# A minibinder against a *Ponticaulis* monooxygenase

The target was a monooxygenase from *Ponticaulis* sp., and the starting design was a 68-residue helical minibinder.

Target sequence: MDVSRLLLFYQQGLMERKQQMKRLKASVLAAASLLATAPVFAEGVPVTAIVSFPLQAGMTTEQARDLYMTSAPQFQETDGLIRKYYLFDGEAAKGGGVYLWESRSAADALYTDEWKASLAERLGAEPNIQFFQSPVIVDNLTNEISATPATGE

Starting design: SEEKKLLEAAIKELKKELKKRKISPISEDSLQFALKQYIKAAEKSGSEDTIEEIVKKAANFIEAFKFI

Modelled complex:
Amino acid sequence: MDVSRLLLFYQQGLMERKQQMKRLKASVLAAASLLATAPVFAEGVPVTAIVSFPLQAGMTTEQARDLYMTSAPQFQETDGLIRKYYLFDGEAAKGGGVYLWESRSAADALYTDEWKASLAERLGAEPNIQFFQSPVIVDNLTNEISATPATGE
Amino acid sequence: SEEKKLLEAAIKELKKELKKRKISPISEDSLQFALKQYIKAAEKSGSEDTIEEIVKKAANFIEAFKFI
């Protein structure tokens, strides 16, 4: 009596066997595709985005705060956003944001072509966006150091 | 003055436009800043922008902050 056949008996149903085979085939194909490409982006590594854009001369800190508050509540509900700083330099007539994301995929969901185009239309220039991996984060408010997990088991 | 009355009318229209666009209220100081920059730009360029056109430009500028 084969142990493998006993395990199939406990799993019940031809449907589960078909589903397991589909998952196995998909996993093999996905693994082969990943092996064919360079693993440049670790999905679990936090990403910092630095955004900058021009503002009009003569804006005050109070006016910038006032304008930035129009979007701040919605960023409390933005999936994968860990932290955000709004940036303002009145002398340089520049604004911006520093966004800490859980992953590059979470960041890319915000910085779409539509998002860039909307800002370019309204600000008169495309925003500048720089992406960095943030494999180590220090938070002195929570007294925590977060680091990318080791690959050890 | 007539300039003050025109600015007050533009502020009123800008508030209506921002509400239509579902943008949270901002201070009158910020509304004036946004309007004045486009009024001054129109005067400098010799443009004959209407109040409606000035309000639309100011609202577009303010709306950029909804995406940021």
């Amino acid at each position: 009596m084969d142990v493998s056949r006993l395990l199939l008996f406990y799993q019940q149903g031809l449907m589960e066997r078909k589903q397991q085979m589909k998952r196995l085939k998909a996993s093999v194909l996905a693994a082969a595709s990943l092996l064919a490409t360079a693993p440049v982006f670790a999905e679990g590594v936090p990403v910092t985005a630095i955004v900058s854009f021009p503002l009009q001369a003569g804006m005050t800190t109070e006016q910038a705060r006032d304008l930035y508050m129009t979007s701040a509540p919605q960023f409390q509900e933005t999936d994968g956003l860990i932290r955000k700083y709004y940036l303002f330099d009145g002398e340089a007539a520049k604004g911006g944001g520093v966004y800490l994301w859980e992953s590059r995929s979470a960041a890319d969901a915000l910085y779409t072509d539509e998002w860039k185009a909307s800002l370019a239309e309204r600000l008169g220039a495309e925003p500048n966006i720089q992406f960095f991996q943030s494999p180590v984060i220090v938070d002195n408010l929570t007294n925590e150091i977060s680091a990318t997990p080791a690959t050890g088991e | 003055s007539e300039e003050k009355k025109l600015l007050e009318a533009a502020i009123k229209e800008l508030k209506k436009e921002l509400k239509k666009r579902k943008i949270s209220p901002i201070s009158e100081d910020s509304l004036q800043f946004a309007l004045k920059q486009y009024i001054k730009a129109a005067e400098k360029s010799g443009s004959e922008d209407t109040i409606e056109e000035i309000v639309k430009k100011a609202a577009n500028f303010i709306e950029a902050f909804k995406f940021i």

Every structure and every effect on binding described here was computed, not measured.

The binder met the target along two stretches. In the first, a loop and the second helix, binder Ile23 and Ser24 rested on target Thr70, binder Ser27 and Ser30 hydrogen-bonded to target Asp66, and binder Phe33 lay across target Gln56, Gly58, Met59 and Gln63.

The other stretch ran from the third helix to the chain's end. Binder Phe61 touched target Met59, binder Glu63 formed a salt bridge with target Arg122, and binder Phe65 sat against target Leu55, Leu67 and Tyr68. The binder's last residue, Ile68, met target Phe53 and Leu119 and made backbone hydrogen bonds to target Lys84 and Tyr99.

## 1. A34V + I68V

For A34V + I68V, the model expected binding to rise. Binder Val68 kept the isoleucine's contacts and added target Tyr68, while binder Val34, in the second helix, only grazed target Gln56. The shorter terminal side chain may have settled better among the aromatic rings, though neither substitution was tested alone. Both were carried forward.

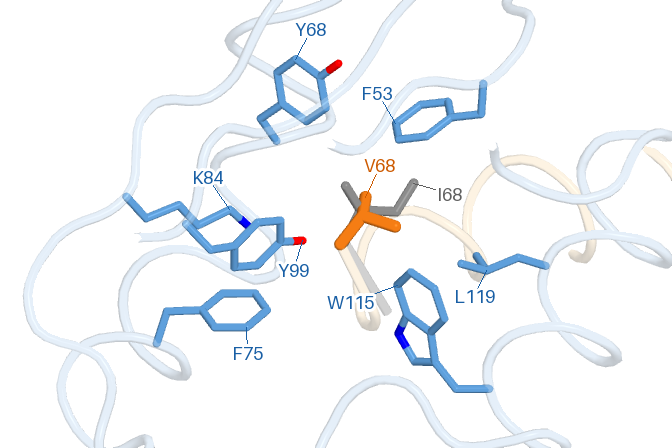
I68V among target Phe53, Tyr68 and Leu119, with the old side chain gray, the new one orange and the target's residues blue. The close-ups each come from a single predicted structure, whose polar contacts are dashed; a bond that most other predictions lack is treated as absent in the text.

## 2. N60Q + V68L

With N60Q + V68L present, the binder's hold was predicted to stay about the same. Binder Gln60 reached the backbone of target Glu121 and leaned on target Arg122. Binder Leu68 lost target Tyr68 but kept the other terminal contacts, suggesting some latitude among aliphatic side chains. The running best stood.

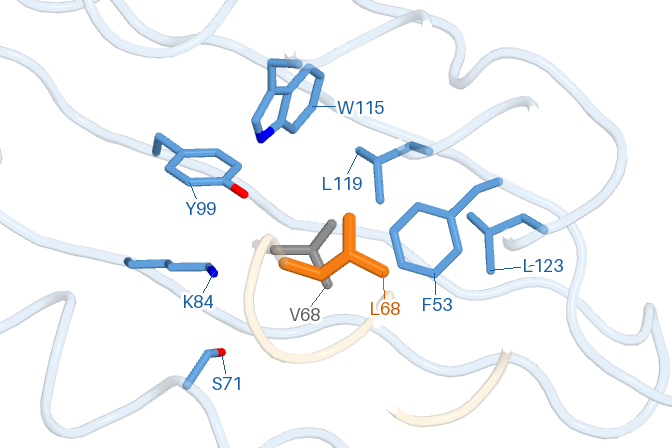
V68L beside target Phe53, Lys84, Tyr99 and Leu119.

## 3. S30K + K66R

S30K + K66R made for a far worse predicted binder. Binder Lys30 formed a salt bridge with target Asp66, but the binder's loop lost a hydrogen bond to that aspartate and packing against target Thr70. Binder Arg66 stayed as peripheral as the lysine it replaced. The long side chain at position 30 probably disturbed the loop, outweighing the charge pairing.

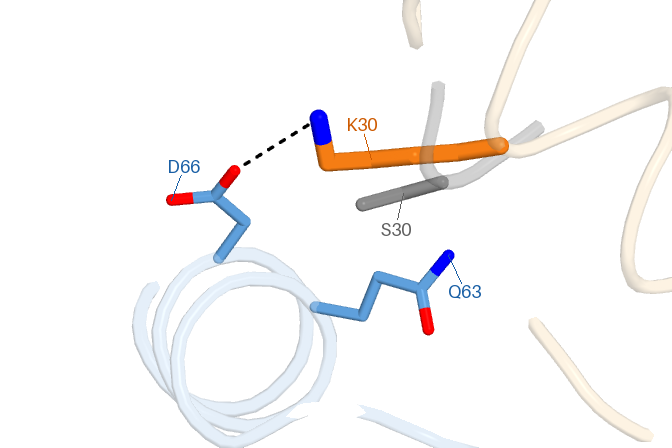
S30K with target Gln63 and Asp66.

## 4. A64W + V68L

Computationally, the binder carrying A64W + V68L bound much less favorably than the running best. Binder Trp64 touched target Arg122 and Leu123, as alanine had, but binder Phe61 lost target Met59 and Leu123. Since V68L had been tolerated in design 2, the likelier cause was the bulky indole wedging the third helix away.

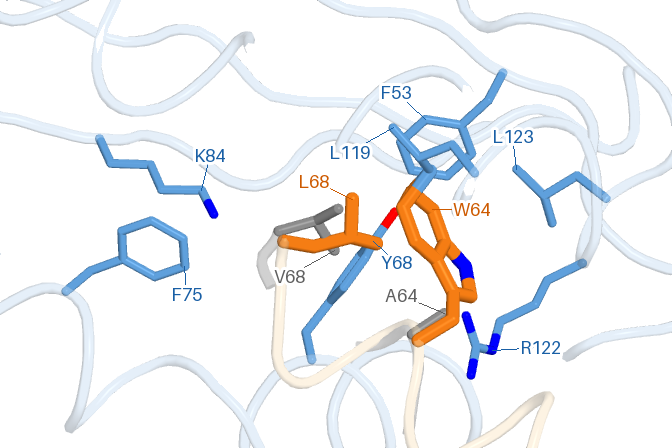
A64W and V68L near target Phe53, Arg122 and Leu123, with the old binder laid onto the new pose.

## 5. I26T + F61R

For I26T + F61R, binding was expected to fall. Binder Arg61 hydrogen-bonded to the backbone of target Pro54 and Leu123 but gave up target Met59. In the loop, binder Thr26 traded packing on target Thr70 for a bond to the backbone of target Asp66, which lost its bond to binder Ser30. The new polar contacts apparently did not repay these losses.

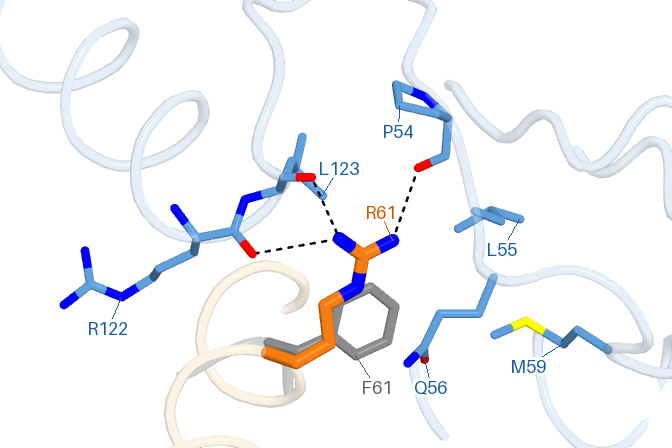
F61R among target Pro54, Gln56, Met59 and Leu123.

## 6. F33W + A64Y

With F33W + A64Y in place, the modelled hold loosened greatly. Binder Trp33 lost target Gln56, while binder Tyr64 extended to target Phe53 and Leu119, already partners of binder Val68. Crowding at position 64 would agree with design 4, although the larger ring at 33 could also have contributed.

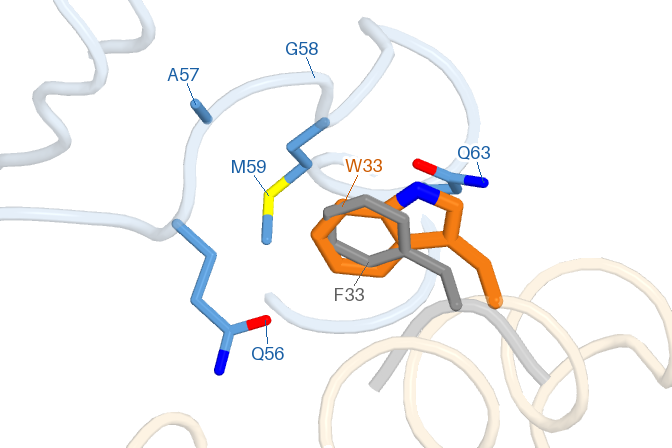
F33W against target Gln56, Gly58, Met59 and Gln63.

## 7. F65M + K66H

Against the target, F65M + K66H made for a worse binder in the model. Binder Met65 gained target Phe53 but lost target Tyr68 and the backbone hydrogen bond to target Ser71. Binder His66 bonded to the backbone of target Thr70. A flexible thioether may have filled this hydrophobic site less well than a flat ring.

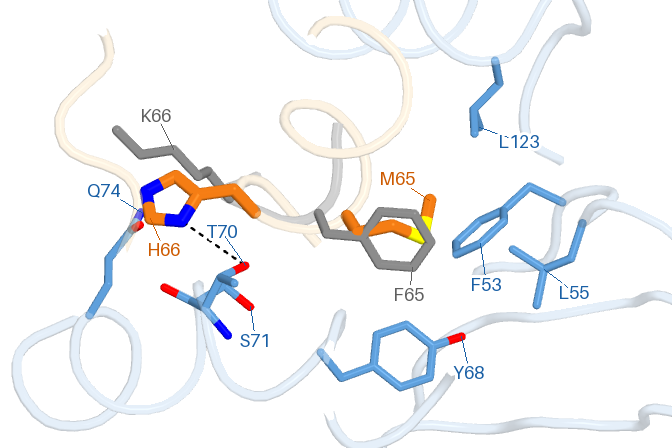
F65M and K66H with target Phe53, Tyr68, Thr70 and Ser71.

## 8. S30T + F61W

The binder carrying S30T + F61W was computed to bind more favorably than the running best. Binder Thr30 kept the hydrogen bond to target Asp66 and added packing against it and target Gln63 and Leu67. Binder Trp61 retained target Gln56, Met59 and Leu123 and also reached target Leu55 and Leu67. Each added nonpolar surface while preserving the old chemistry, so either could explain the gain. Both were carried forward.

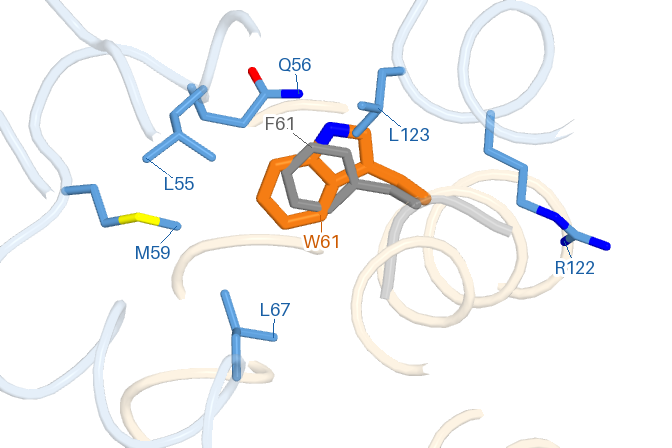
F61W among target Leu55, Gln56, Met59, Leu67 and Leu123.

## 9. F33I + K66E

For F33I + K66E, the model expected binding to fall sharply. Binder Ile33 no longer covered target Gln56 and Gly58, and binder Trp61 lost target Met59. Hydrogen bonds from binder Glu66 to target Thr70 and Gln74 did not compensate. A branched side chain may lie poorly over this target loop, though the charge reversal could also have mattered.

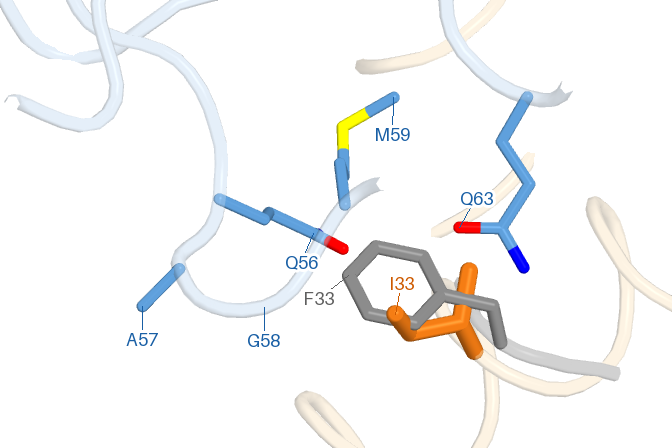
F33I beside target Gln56, Gly58, Met59 and Gln63.

## 10. D29L + K66Q

With D29L + K66Q present, the predicted hold was essentially unchanged. Binder Leu29, like the aspartate before it, only brushed target Gln63. Binder Gln66 hydrogen-bonded to target Thr70 and Gln74, but such bonds at an interface's edge may merely replace bonds to water. Neither substitution was kept.

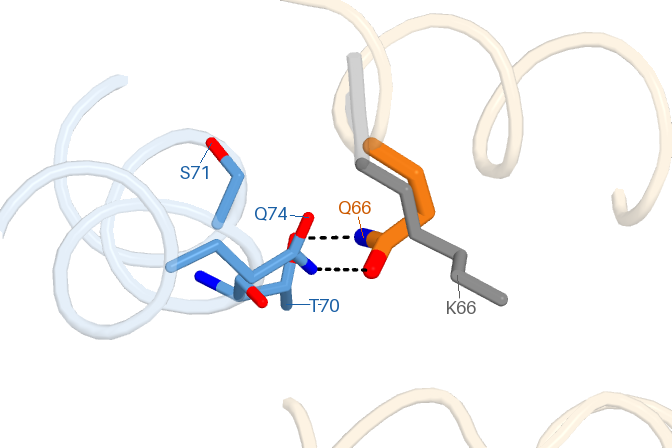
K66Q with target Thr70, Ser71 and Gln74.

## 11. I26K + T30W

I26K + T30W made for a much poorer predicted binder. Binder Lys26 bonded to target Thr70 and the backbone of target Asp66. However, binder Trp30 lacked threonine's hydrogen bond to that aspartate, binder Ser27 lost its own, and binder Phe33 left target Gln63. The pattern suggested that the indole was too large for its site.

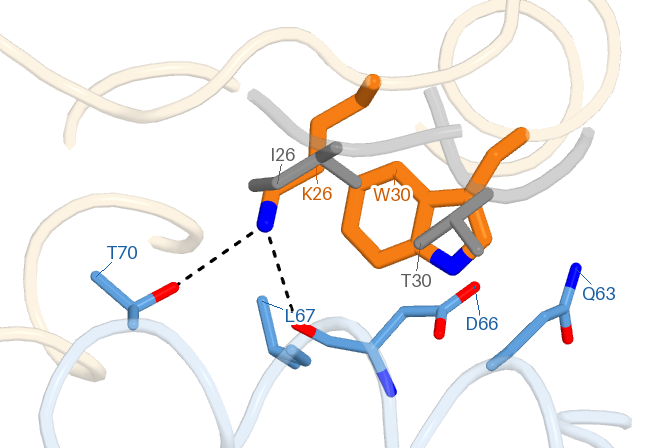
I26K and T30W near target Gln63, Asp66, Leu67 and Thr70.

## 12. E63D + F65D

Computationally, the design with E63D + F65D bound far less favorably than the running best. The shorter binder Asp63 lost the salt bridge to target Arg122, and binder Asp65 abandoned target Leu55, Leu67 and Tyr68. A carboxylate is costly to bury among nonpolar side chains, which probably explained much of the decline.

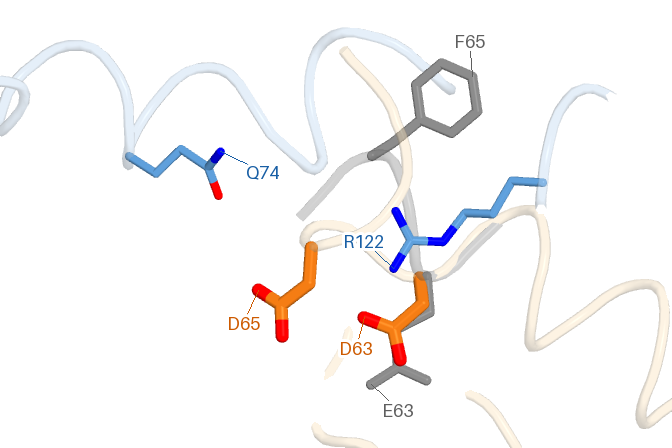
E63D and F65D with target Gln74 and Arg122, the old binder laid onto the new pose.

## 13. E63Q + F67M

For E63Q + F67M, binding was expected to hold steady. Binder Gln63 replaced the salt bridge to target Arg122 with a hydrogen bond, suggesting that the charge was dispensable. Binder Met67 kept the backbone bond to target Trp115 and settled against target Trp115, Ser118 and Leu119. The running best was retained.

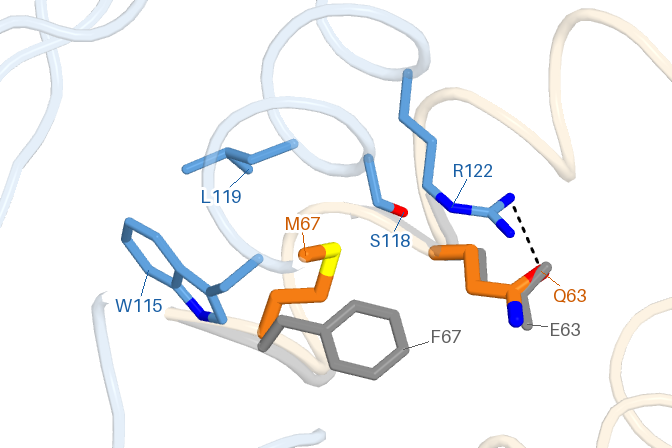
E63Q and F67M beside target Trp115, Ser118, Leu119 and Arg122.

## 14. F65W + V68Q

With F65W + V68Q in place, the hold was predicted to loosen markedly. Binder Trp65 added target Met59 but lost the backbone bond to target Ser71. Binder Gln68 kept its backbone bonds but lost target Phe53. An oversized ring, a polar amide in a hydrophobic site, or both could have been responsible.

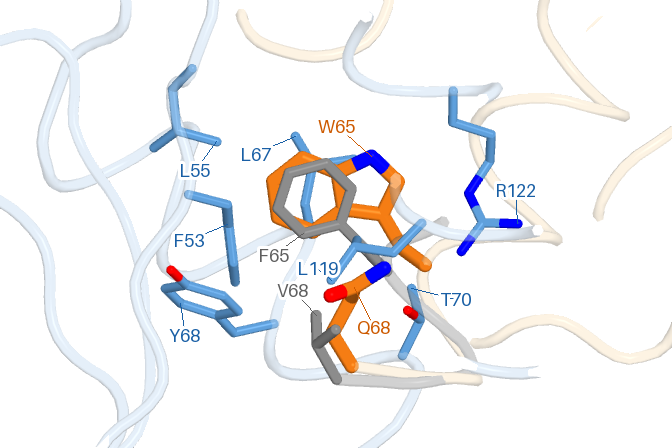
F65W and V68Q among target Phe53, Leu55, Leu67, Tyr68 and Leu119.

## 15. T30N + Q37Y

In the model, T30N + Q37Y made for a worse binder. Binder Asn30 still bonded to target Asp66, and binder Tyr37 rested on target Gln56 as glutamine had. Binder Ile26 moved from target Thr70 to target Asp66 and Leu67, hinting at a displaced loop, but the contacts did not clearly explain the decline.

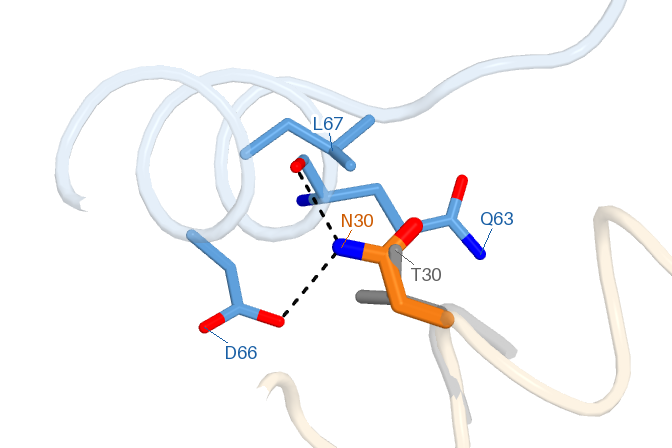
T30N with target Gln63, Asp66 and Leu67.

## 16. I23Q + A64R

The binder carrying I23Q + A64R was computed to bind far less well than the running best. Binder Gln23 kept only a glancing contact with target Thr70. Binder Arg64 scarcely met target Arg122, and both it and binder Trp61 lost target Leu123. Bulk at position 64 again seemed to interfere, perhaps aggravated by repulsion between the arginines.

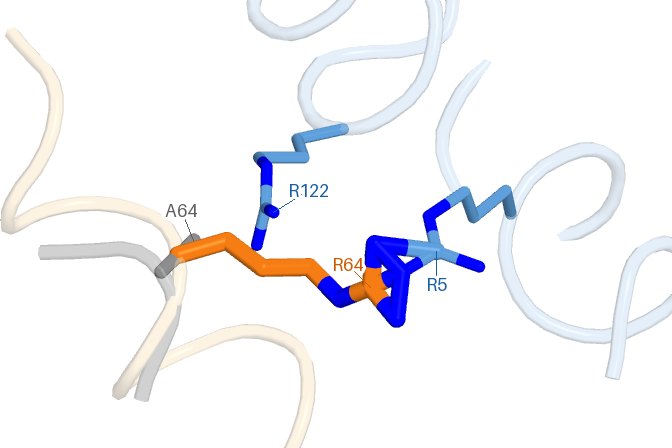
A64R with target Arg5 and Arg122, the old binder laid onto the new pose.

## 17. E63L + K66Q

For E63L + K66Q, the model expected little change in binding. Binder Leu63 lay against target Arg122 without a salt bridge, and binder Gln66 again bonded to target Thr70. Together with designs 12 and 13, this suggested that packing against the arginine mattered more than pairing with its charge. Neither substitution was adopted.

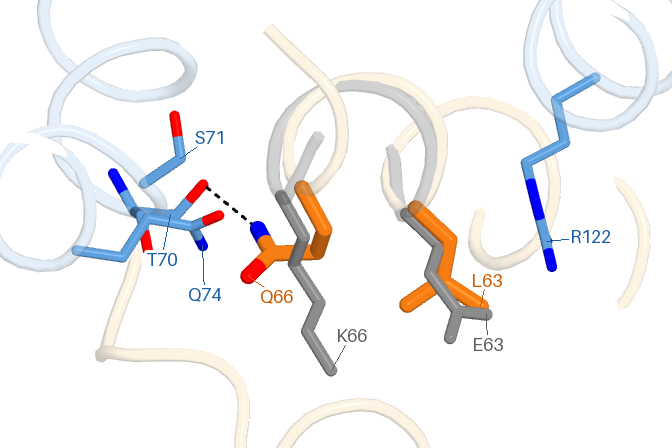
E63L and K66Q near target Thr70, Gln74 and Arg122.

## 18. I23V + I26K

With I23V + I26K present, the predicted hold tightened. Binder Val23 largely withdrew from target Thr70, while binder Lys26 packed against and hydrogen-bonded to both that threonine and target Asp66, the latter at its backbone. Lysine's long hydrocarbon stem and charged tip plausibly suited this polar, acidic patch, though its effect was not isolated. The result also pointed to T30W as the liability in design 11. Both I23V and I26K were carried forward.

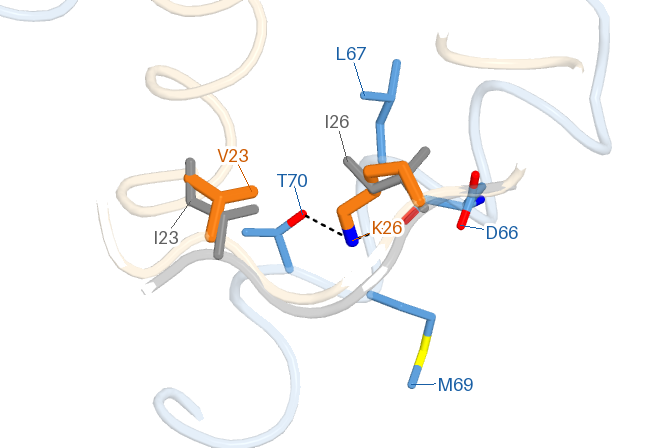
I23V and I26K beside target Asp66, Leu67, Met69 and Thr70.

## 19. T30E + F33T

T30E + F33T made for a far weaker predicted binder, and the pose shifted. Binder Glu30 lost the bond to target Asp66, binder Thr33 moved to target Asp66 and Thr70, and binder Lys26 lost its hydrogen bonds. Repulsion between carboxylates and removal of the aromatic ring were both plausible causes.

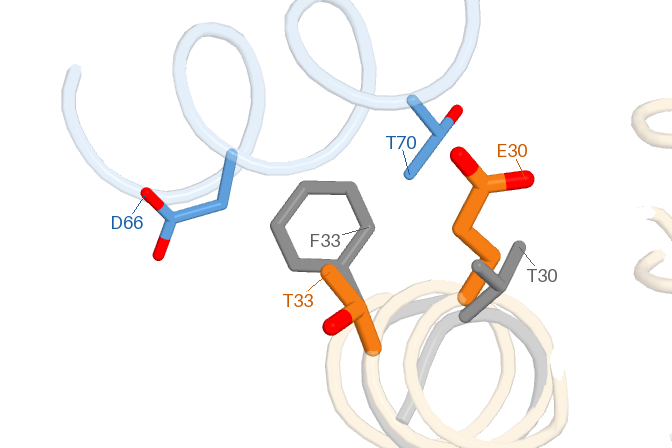
T30E and F33T with target Asp66 and Thr70, the old binder laid onto the new pose.

## The final design and what the target favors

Design 18 was the best overall, combining I23V + I26K + S30T + A34V + F61W + I68V. It was predicted to bind far better than the starting design, with a confidently modelled interface.

Final design: SEEKKLLEAAIKELKKELKKRKVSPKSEDTLQFVLKQYIKAAEKSGSEDTIEEIVKKAANWIEAFKFV

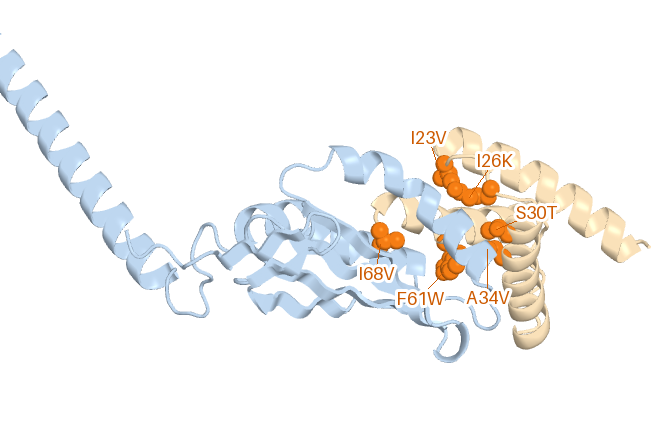
The final complex, with the target pale blue, the binder pale orange and the side chains that differ from the start as orange spheres.

Because substitutions came in pairs, preferences at single positions remained inferences. The predictions favored a hydrophobic face on the binder's third helix and terminus: tryptophan at 61 and phenylalanine at 65 against target Leu55 and Leu67, a small alanine at 64 against target Arg122 and Leu123, and an aliphatic residue such as valine at 68 against target Phe53 and Leu119. On the binder's other stretch, they favored phenylalanine at 33 over the target loop around Gly58, a small hydroxyl side chain at 30 for target Asp66, and lysine at 26, accompanied by valine at 23, near target Thr70.

Binder positions 29, 60, 63, 66 and 67 accepted some change with little predicted effect. The predictions disfavored designs with bulk at 64, larger or charged residues at 30, replacements for phenylalanine at 33 or 65, or polar side chains at 61 or 68. New hydrogen bonds and salt bridges seldom appeared to repay the loss of close hydrophobic fit.